Mutating a minibinder against acyl carrier protein

Our target was the acyl carrier protein from Hyphomicrobiales.

Target sequence: MPVADGPGSSRALNFSSCPANCRAGTARNPRTGAPVELYDQIVEVIAKEGMVEADKITPDATIESLDLKSIDIVMILTAIEEKFDVYIPMDGAFQEAKTIQDLVDALAAHIKKEKS

Starting binder sequence: SPERRAMMNRAYIVLRAIKREIKREIRRRGVKERDVRKPVKDYMSEPLDTVMRIMKKNPSLSTRELERRVRRAMRNSYKSLMREIEEAAKNANQ

Predicted structure:
């Protein structure tokens, strides 16, 4: 059995957990199957539209801890729709995300599904 | 609550249309979005309140009719935002 040195190697990389030598467009997040670079793009949109420092956007952060209001969520989702040319329904699923990890995972999975 | 979620979804559709129109106008005038980010965000808060108010008074409106009423109610504020964007365009040409 190999030693368990893999699971802790990229904890500081937030959401994608991409090991060294990841190439753009080929590495995929095991939770959603979405490309790793998609996660970076989503985090960038959140930081820009929410006016939040990128280093504060961590998997453990919550919508409340970043002080994101309903209008900020609307601005973020709208920007995602425009950037990736997808439709994001607001029938509750994205409004009920509690952590940034949940929000980013849901967006990445949705975008992957819409682009397939 | 399910009713609040449905109201927010309709509000989202209307705000999306309004934001896309504003971005097109920014691009048409050659202004960078970062130069007008704050006034645009401040303006977008007003349509959210307006959408919620109209929906409370007229719960049976279609989303398309809701959008038309919001745009009509916001017409003066929208013109003021466009003037701010044009002033930003003039300053960028300095």
């Amino acid at each position: 059995m190999p030693v368990a040195d893999g699971p802790g190697s990229s904890r500081a990389l937030n959401f994608s957990s991409c090991p060294a030598n990841c190439r753009a467009g080929t590495a995929r997040n095991p939770r959603t199957g979405a490309p790793v670079e998609l996660y970076d793009q989503i985090v960038e949109v959140i930081a820009k539209e929410g006016m939040v420092e990128a280093d504060k956007i961590t998997p453990d952060a919550t919508i409340e801890s970043l002080d994101l209001k309903s209008i900020d969520i609307v601005m973020i989702l709208t920007a995602i729709e425009e950037k990736f040319d997808v439709y994001i329904p607001m029938d509750g699923a994205f409004q009920e995300a509690k952590t940034i990890q949940d929000l980013v995972d849901a967006l990445a999975a949705h975008i992957k599904k819409e682009k397939s | 609550s399910p009713e609040r979620r449905a109201m927010m979804n309709r509000a989202y559709i209307v705000l999306r249309a309004i934001k896309r129109e504003i971005k097109r106008e920014i691009r048409r005038r050659g202004v960078k979005e970062r130069d007008v980010r704050k006034p645009v965000k401040d303006y977008m808060s007003e349509p959210l309140d307006t959408v919620m108010r109209i929906m409370k008074k007229n719960p049976s409106l279609s989303t398309r009719e809701l959008e038309r009423r919001v745009r009509r109610a916001m017409r003066n504020s929208y013109k003021s935002l466009m003037r701010e964007i044009e002033e930003a365009a003039k300053n960028a040409n300095q």

Every structure and binding outcome here came from a computational prediction, and none was measured.

The first mutant carried N9F/K19R/K41T, two mutations in the binder's first helix and one in its second. The starting design had no reliable placement on the target, so we cannot say what the old residues touched. Introducing these mutations decreased the binder's predicted affinity. The mutant could not be placed either, which left no contacts to explain the drop, and the starting design remained the parent, the best design so far and the basis of the next mutant.

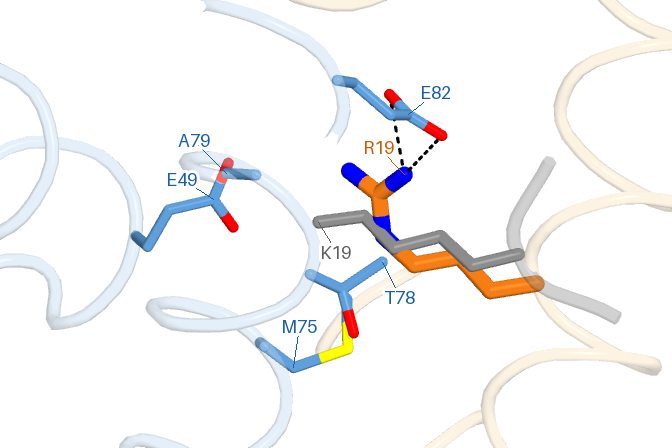
K19R is shown with target Glu49, Met75, Thr78, Ala79 and Glu82, the old side chain in gray, the new one in orange and the target's residues in blue. Dashes in these pictures mark polar contacts in a single prediction; the discussion ignores those that don't recur across predictions.

Next came Y12K/L15F/R37K, which changed Tyr12 and Leu15 in the binder's first helix and Arg37 in its second, again with no known contacts. For this variant, predicted affinity fell relative to the parent. Its position on the target was still uncertain, and so was the reason for the loss.

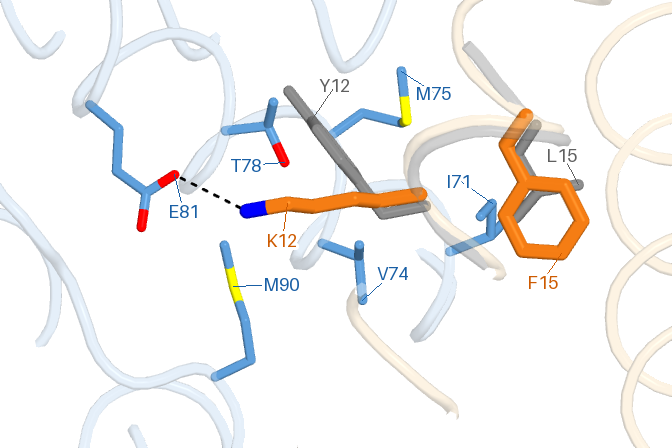
Y12K/L15F is shown near target Val74, Thr78, Glu81 and Met90, with the old binder laid onto the new pose.

R4E/N9P/T50V changed Arg4 and Asn9, early in the binder's first helix, and Thr50 in its second, none with a known partner. When these mutations were introduced, the modelled complex was far tighter, and the mutant became the parent. The binder now had a defined position, with Pro9 grazing target Met90 and Gln95, while Glu4 and Val50 made no lasting contact. Proline can bend a helix and may have reshaped this end to fit, but the gain cannot be assigned to any one mutation.

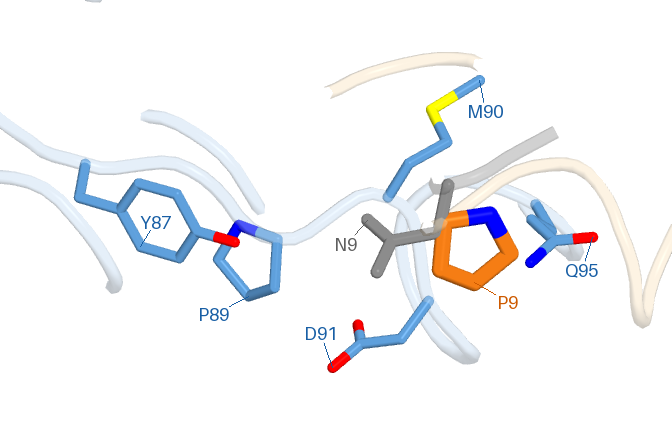
N9P is shown with target Tyr87, Pro89, Met90, Asp91 and Gln95.

P9E then replaced only that proline, in its spot at the edge of target Met90 and Gln95. Introducing it greatly decreased predicted affinity. Glu9 brushed the same residues and also target Asp91, while binder Tyr12 lost its hydrogen bond to the backbone of target Thr78. An acid beside an acid may have been repelled, or the helix may have needed proline's shape. Pro9 stayed.

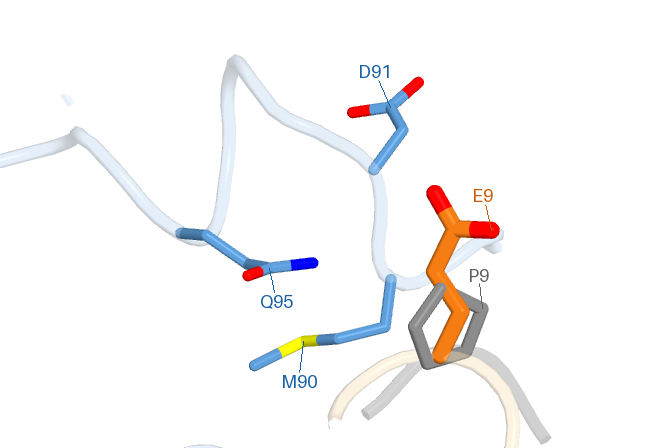
P9E is shown with target Met90, Asp91 and Gln95.

In R16Q/R20A/S45D, the most engaged of the old residues was binder Arg16, which lay against target Thr78 and Tyr87 and formed a salt bridge with Glu81. Binder Arg20 and Ser45 only skimmed target Glu82 and Ile71, respectively. For this variant, predicted affinity fell steeply, and no dependable binding position remained. All three mutations made the binder more negative, which probably suited this acidic surface poorly.

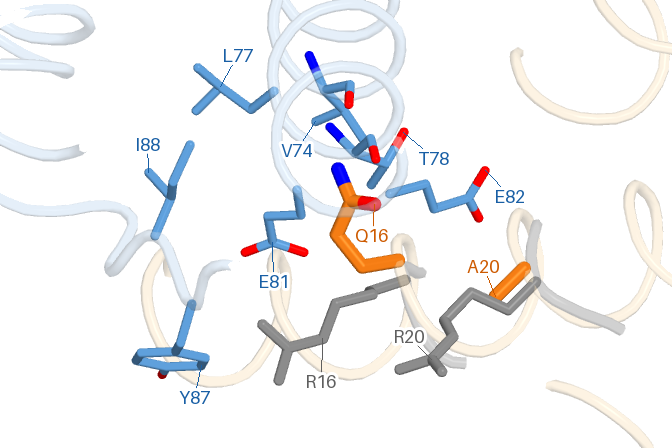
R16Q/R20A is laid onto the parent's pose near target Thr78, Glu81, Glu82 and Tyr87.

I13Y/R16L/K23Y stayed within the first helix. Along with Arg16, it replaced binder Ile13, in light contact with target Tyr87, and binder Lys23, which formed a salt bridge with target Glu82. With these mutations the predicted complex was far weaker, and its arrangement became uncertain. Leucine cannot pair with a carboxylate as arginine does, which is one plausible cause, though the bulky tyrosines may have contributed.

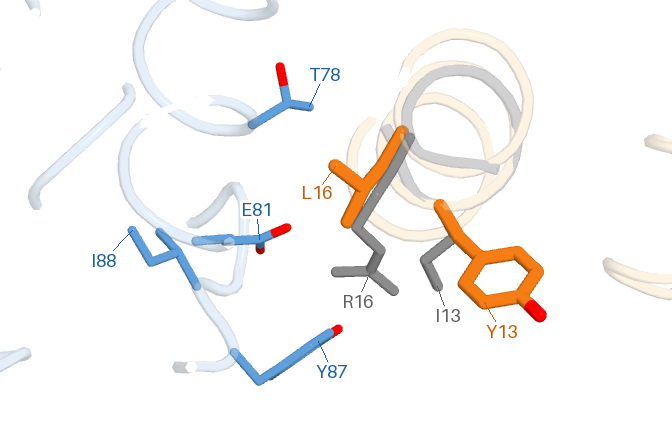
I13Y/R16L is laid onto the parent's pose near target Thr78, Glu81, Tyr87 and Ile88.

L15R/M44E/L48Q brought us to the nonpolar contacts. Binder Leu15 rested on target Val74, and from the second helix Met44 covered target Ile71 and Met75 while Leu48 met the same isoleucine. Introducing these mutations sharply decreased predicted affinity, and the binder could no longer be placed with confidence. Charged and polar groups are costly to bury, so they were probably poor partners for this hydrophobic patch.

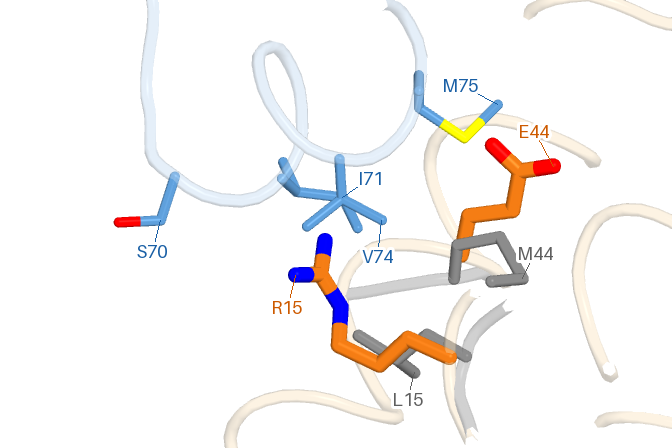
L15R/M44E is laid onto the parent's pose near target Ser70, Ile71, Val74 and Met75.

R16F/K19E/L48R revisited binder Arg16 and Leu48, the partners of target Glu81 and Ile71, and reversed the charge of Lys19. That lysine had formed a salt bridge with target Glu49 and lain across Met75 and Thr78, hydrogen bonding to the backbone of the former and to the threonine. For this variant, computed affinity fell far below the parent's, with no clear pose. Lost charge pairing and a new charge over a nonpolar surface could each have been responsible.

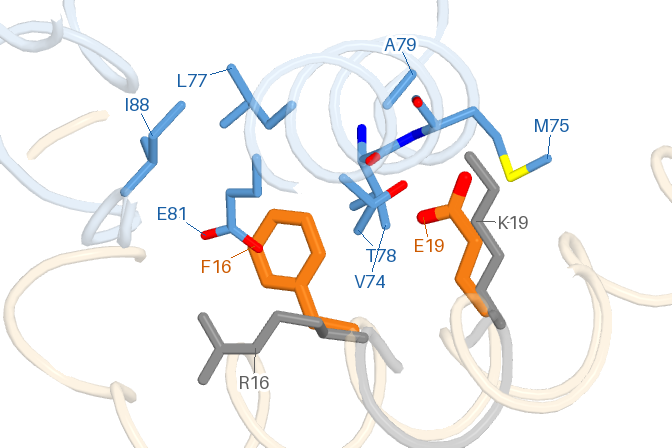
R16F/K19E is laid onto the parent's pose near target Met75, Thr78, Glu81 and Ile88.

I13N put a small polar side chain where the binder's isoleucine had just reached target Tyr87. When it was introduced, the predicted complex was tighter, and this mutant became the parent. Asn13 itself still made only faint contact with the tyrosine, but binder Arg16 gained a hydrogen bond to the backbone of target Ile88, and binder Leu48 settled against target Ser70. The benefit may therefore have been indirect, through a better seating of both helices.

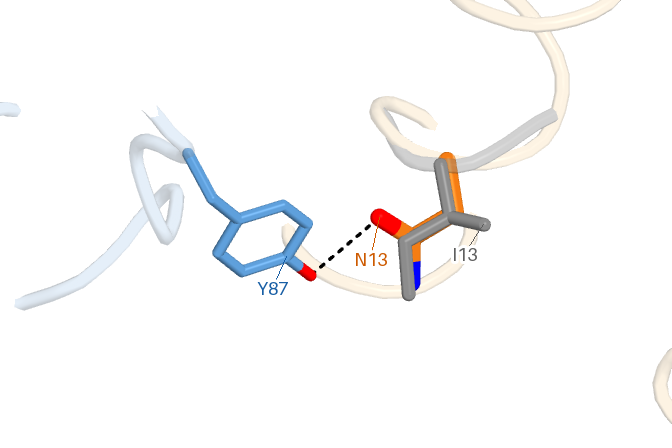
I13N is shown beside target Tyr87.

M8H/K19Y/K23Q altered binder Met8, which sat on target Met90, together with the lysines that engaged target Met75, Thr78 and Glu82. Introducing these mutations decreased predicted affinity. His8 had no stable contact, and Gln23 only grazed the surface. Tyr19 kept the packing and hydrogen bonded to target Glu49, but lacked the lysine's hydrogen bonds. Binder Arg5 also let go of target Gln95, and binder Tyr12 traded a bond to the target backbone at Thr78 for one at Ile88. The start of the first helix seems to have loosened, despite new contacts elsewhere.

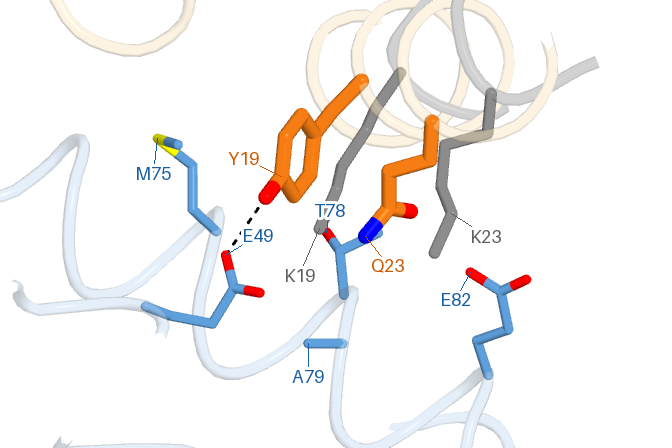
K19Y/K23Q is shown with target Glu49, Met75, Thr78, Ala79 and Glu82.

R5T/Y12N/R37L spanned the interface. Binder Arg5 lay against target Gln95, and binder Tyr12 nestled among target Val74, Leu77, Thr78, Glu81 and Met90. Binder Arg37 paired with target Glu49 and leaned on Lys48 and Met51. For this variant, predicted affinity fell heavily, and no trustworthy pose emerged. Asparagine is probably too short to fill the tyrosine's place, although the loss of either arginine may also have mattered.

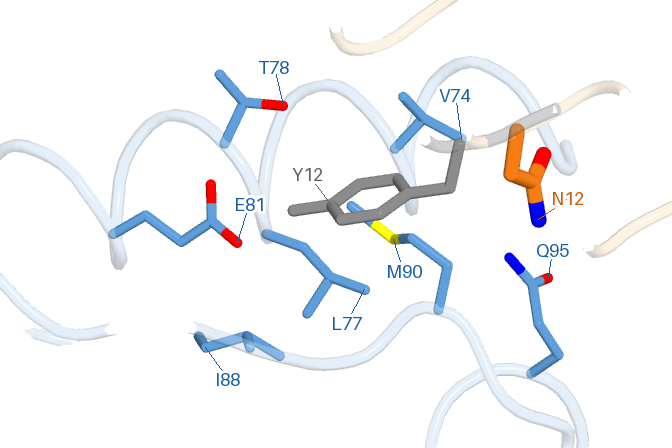
Y12N is shown with target Val74, Leu77, Thr78, Glu81 and Met90.

K23M/S45A/P47A replaced binder Lys23, with its salt bridge to target Glu82, and two residues of the second helix: Ser45, at the fringe of target Ile71, and Pro47, which had no regular partner. With these mutations the modelled complex was tighter, and all three were carried forward. Met23 hardly reached the glutamate, so that bridge was dispensable here. Ala45 now packed against the isoleucine, and binder Lys41 gained packing on target Asp72 and a hydrogen bond to the backbone of target Glu49. Alanine favors helices, so a better formed second helix is a reasonable guess, though no mutation was tested alone.

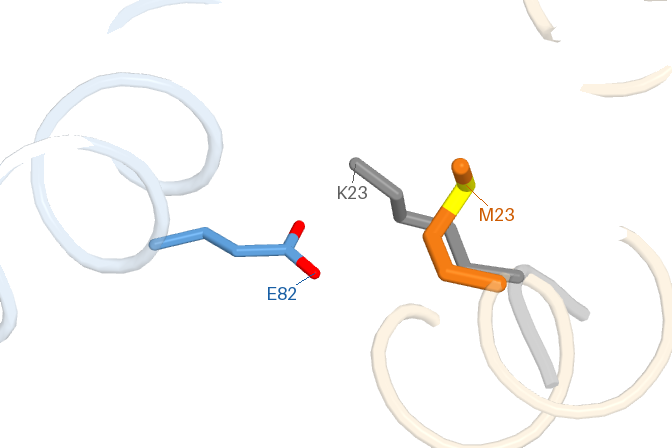
K23M is shown beside target Glu82.

R5L/Y12H/R16Q ran along one face of the first helix, where Arg5 met target Gln95, Tyr12 filled the space around target Leu77 and Thr78, and Arg16 held target Glu81 and the Ile88 backbone. Introducing these mutations greatly decreased predicted affinity and left the binder without a convincing position. Histidine and glutamine can both form hydrogen bonds, but they may have lacked the reach of the tyrosine and the charge of the arginine.

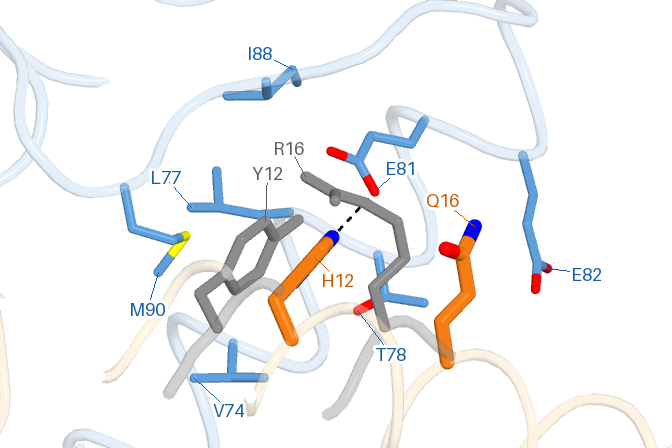
Y12H/R16Q is shown with target Leu77, Thr78, Glu81, Ile88 and Met90.

R27E/E33L/L48R changed three kinds of contact. Binder Arg27 had a salt bridge with target Glu82, binder Glu33 sat near the like charge of target Glu49, and binder Leu48 covered target Ser70 and Ile71. For this variant, expected affinity fell a long way, and the pose was unresolved. Any relief from removing Glu33 was presumably outweighed by a new repulsion at position 27, by arginine facing the isoleucine, or by both.

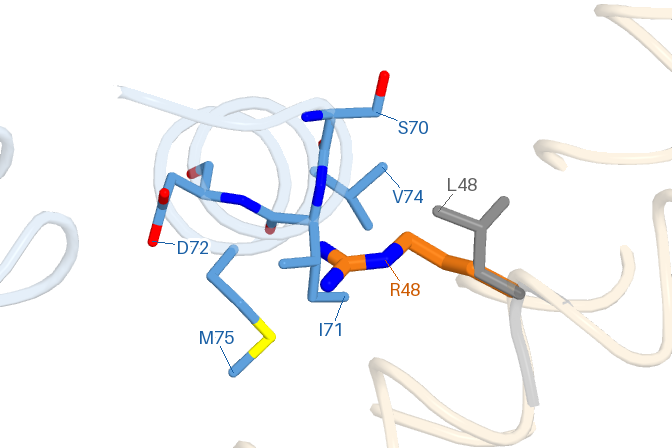
L48R is laid onto the parent's pose near target Ser70, Ile71, Asp72, Val74 and Met75.

M44E then appeared on its own, replacing the binder methionine that rested on target Met75. When it was introduced, the predicted complex was far weaker. Glu44 still touched that residue, but binder Met8 came off target Met90, and binder Tyr12 lost its packing on target Leu77 and its bond to the Thr78 backbone. New contacts, including a salt bridge from binder Lys19 to target Glu49, did not compensate. Here one mutation was enough, probably because a carboxylate against a nonpolar side chain unsettled the wider interface.

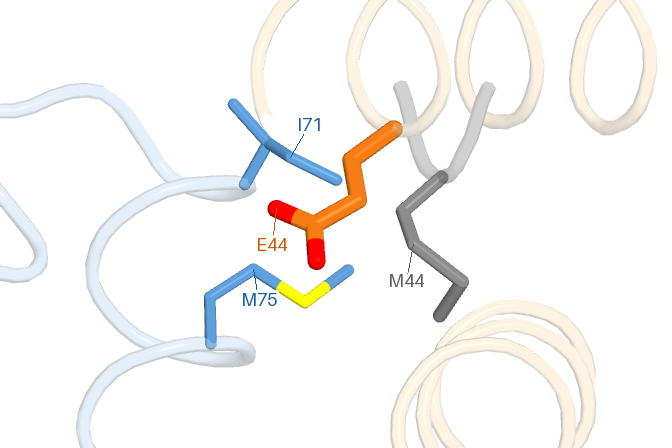
M44E is shown with target Ile71 and Met75.

K19G/V40Y/L48V varied side-chain size. Binder Lys19 lay over target Met75 and Thr78, binder Val40 just reached the same methionine, and binder Leu48 sat on target Ser70 and Ile71. Introducing these mutations decreased predicted affinity by a wide margin, and no reliable placement survived. Glycine removes the side chain and tends to destabilize helices, tyrosine may have crowded the interface, and valine may have been too short. These possibilities could not be separated.

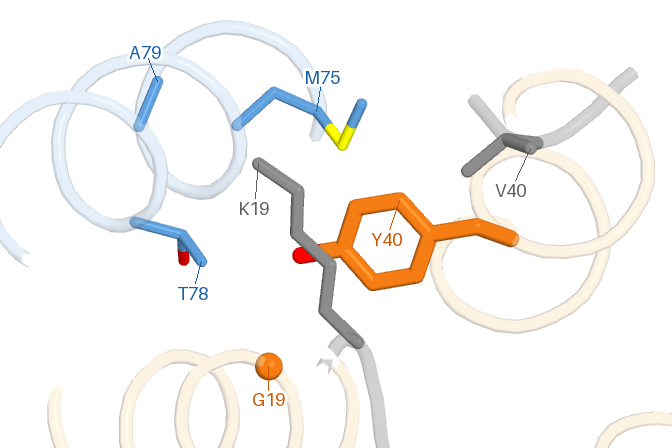
K19G/V40Y is shown with target Met75, Thr78 and Ala79.

R5N/K41V/A45Y replaced binder Arg5, on target Gln95, and binder Ala45, on target Ile71, along with the lysine that paired with target Asp72 and bonded to the Glu49 backbone. For this variant, predicted affinity fell steeply. Tyr45 still lay on the isoleucine, but Asn5 and Val41 only brushed target Gln95 and Met75, respectively. Binder Tyr12 lost its hold on target Thr78 and its hydrogen bond to Glu81, although binder Arg20 gained a bridge to that glutamate. The missing lysine or the added bulk may have tilted the binder.

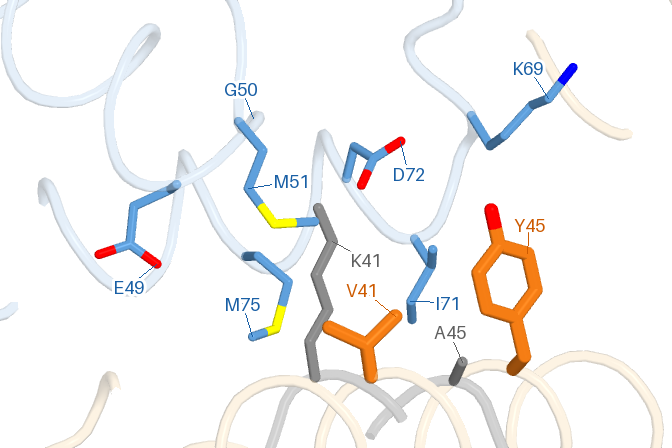
K41V/A45Y is shown with target Glu49, Ile71, Asp72 and Met75.

L15M exchanged one hydrophobic side chain for another where the binder's first helix met target Val74. When it was introduced, the complex was predicted to be about as tight as before, and the parent was kept. Met15 made the same contact, while binder Arg37 slipped off target Met51. The valine apparently accepted either nonpolar partner of this size.

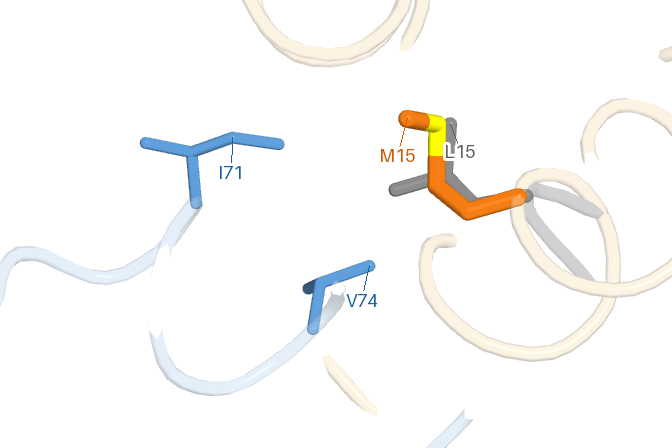
L15M is shown with target Ile71 and Val74.

The best design overall was therefore R4E/N9P/I13N/K23M/S45A/P47A/T50V. It was predicted to bind far better than the starting design, with a confidently modelled interface.

Final binder sequence: SPEERAMMPRAYNVLRAIKREIMREIRRRGVKERDVRKPVKDYMAEALDVVMRIMKKNPSLSTRELERRVRRAMRNSYKSLMREIEEAAKNANQ

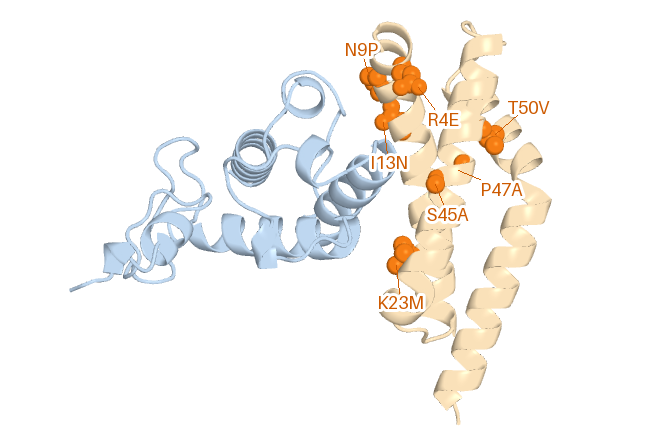
The whole final complex is shown with the target in pale blue, the binder in pale orange and the side chains that differ from the start as orange spheres.

So what did this target want from a binder? Along the first helix, the predictions favored a large aromatic residue that also forms hydrogen bonds, Tyr12, seated among target Val74, Leu77, Thr78, Glu81 and Met90. Around it they favored long, positive side chains, with Arg16 at target Glu81, Lys19 at target Thr78 and Arg27 at target Glu82, joined from the second helix by Arg37 and Lys41 at target Glu49 and Asp72. These positions were only changed in combination, so their individual importance remains an inference.

The predictions also favored nonpolar cover for target Ile71, Val74 and Met75, supplied by binder Met44, Ala45, Leu48 and either leucine or methionine at position 15. Near the binder's amino terminus, they favored Arg5 and Met8 against target Gln95 and Met90, proline at position 9, and Asn13, which hydrogen bonded to target Tyr87 in the final model. The clearest thing to avoid was glutamate at binder position 9 or 44, each enough alone to cause a large predicted loss. Less directly, the predictions argued against shrinking Tyr12, removing the charge of Arg16, or placing charged side chains over the target's hydrophobic patch.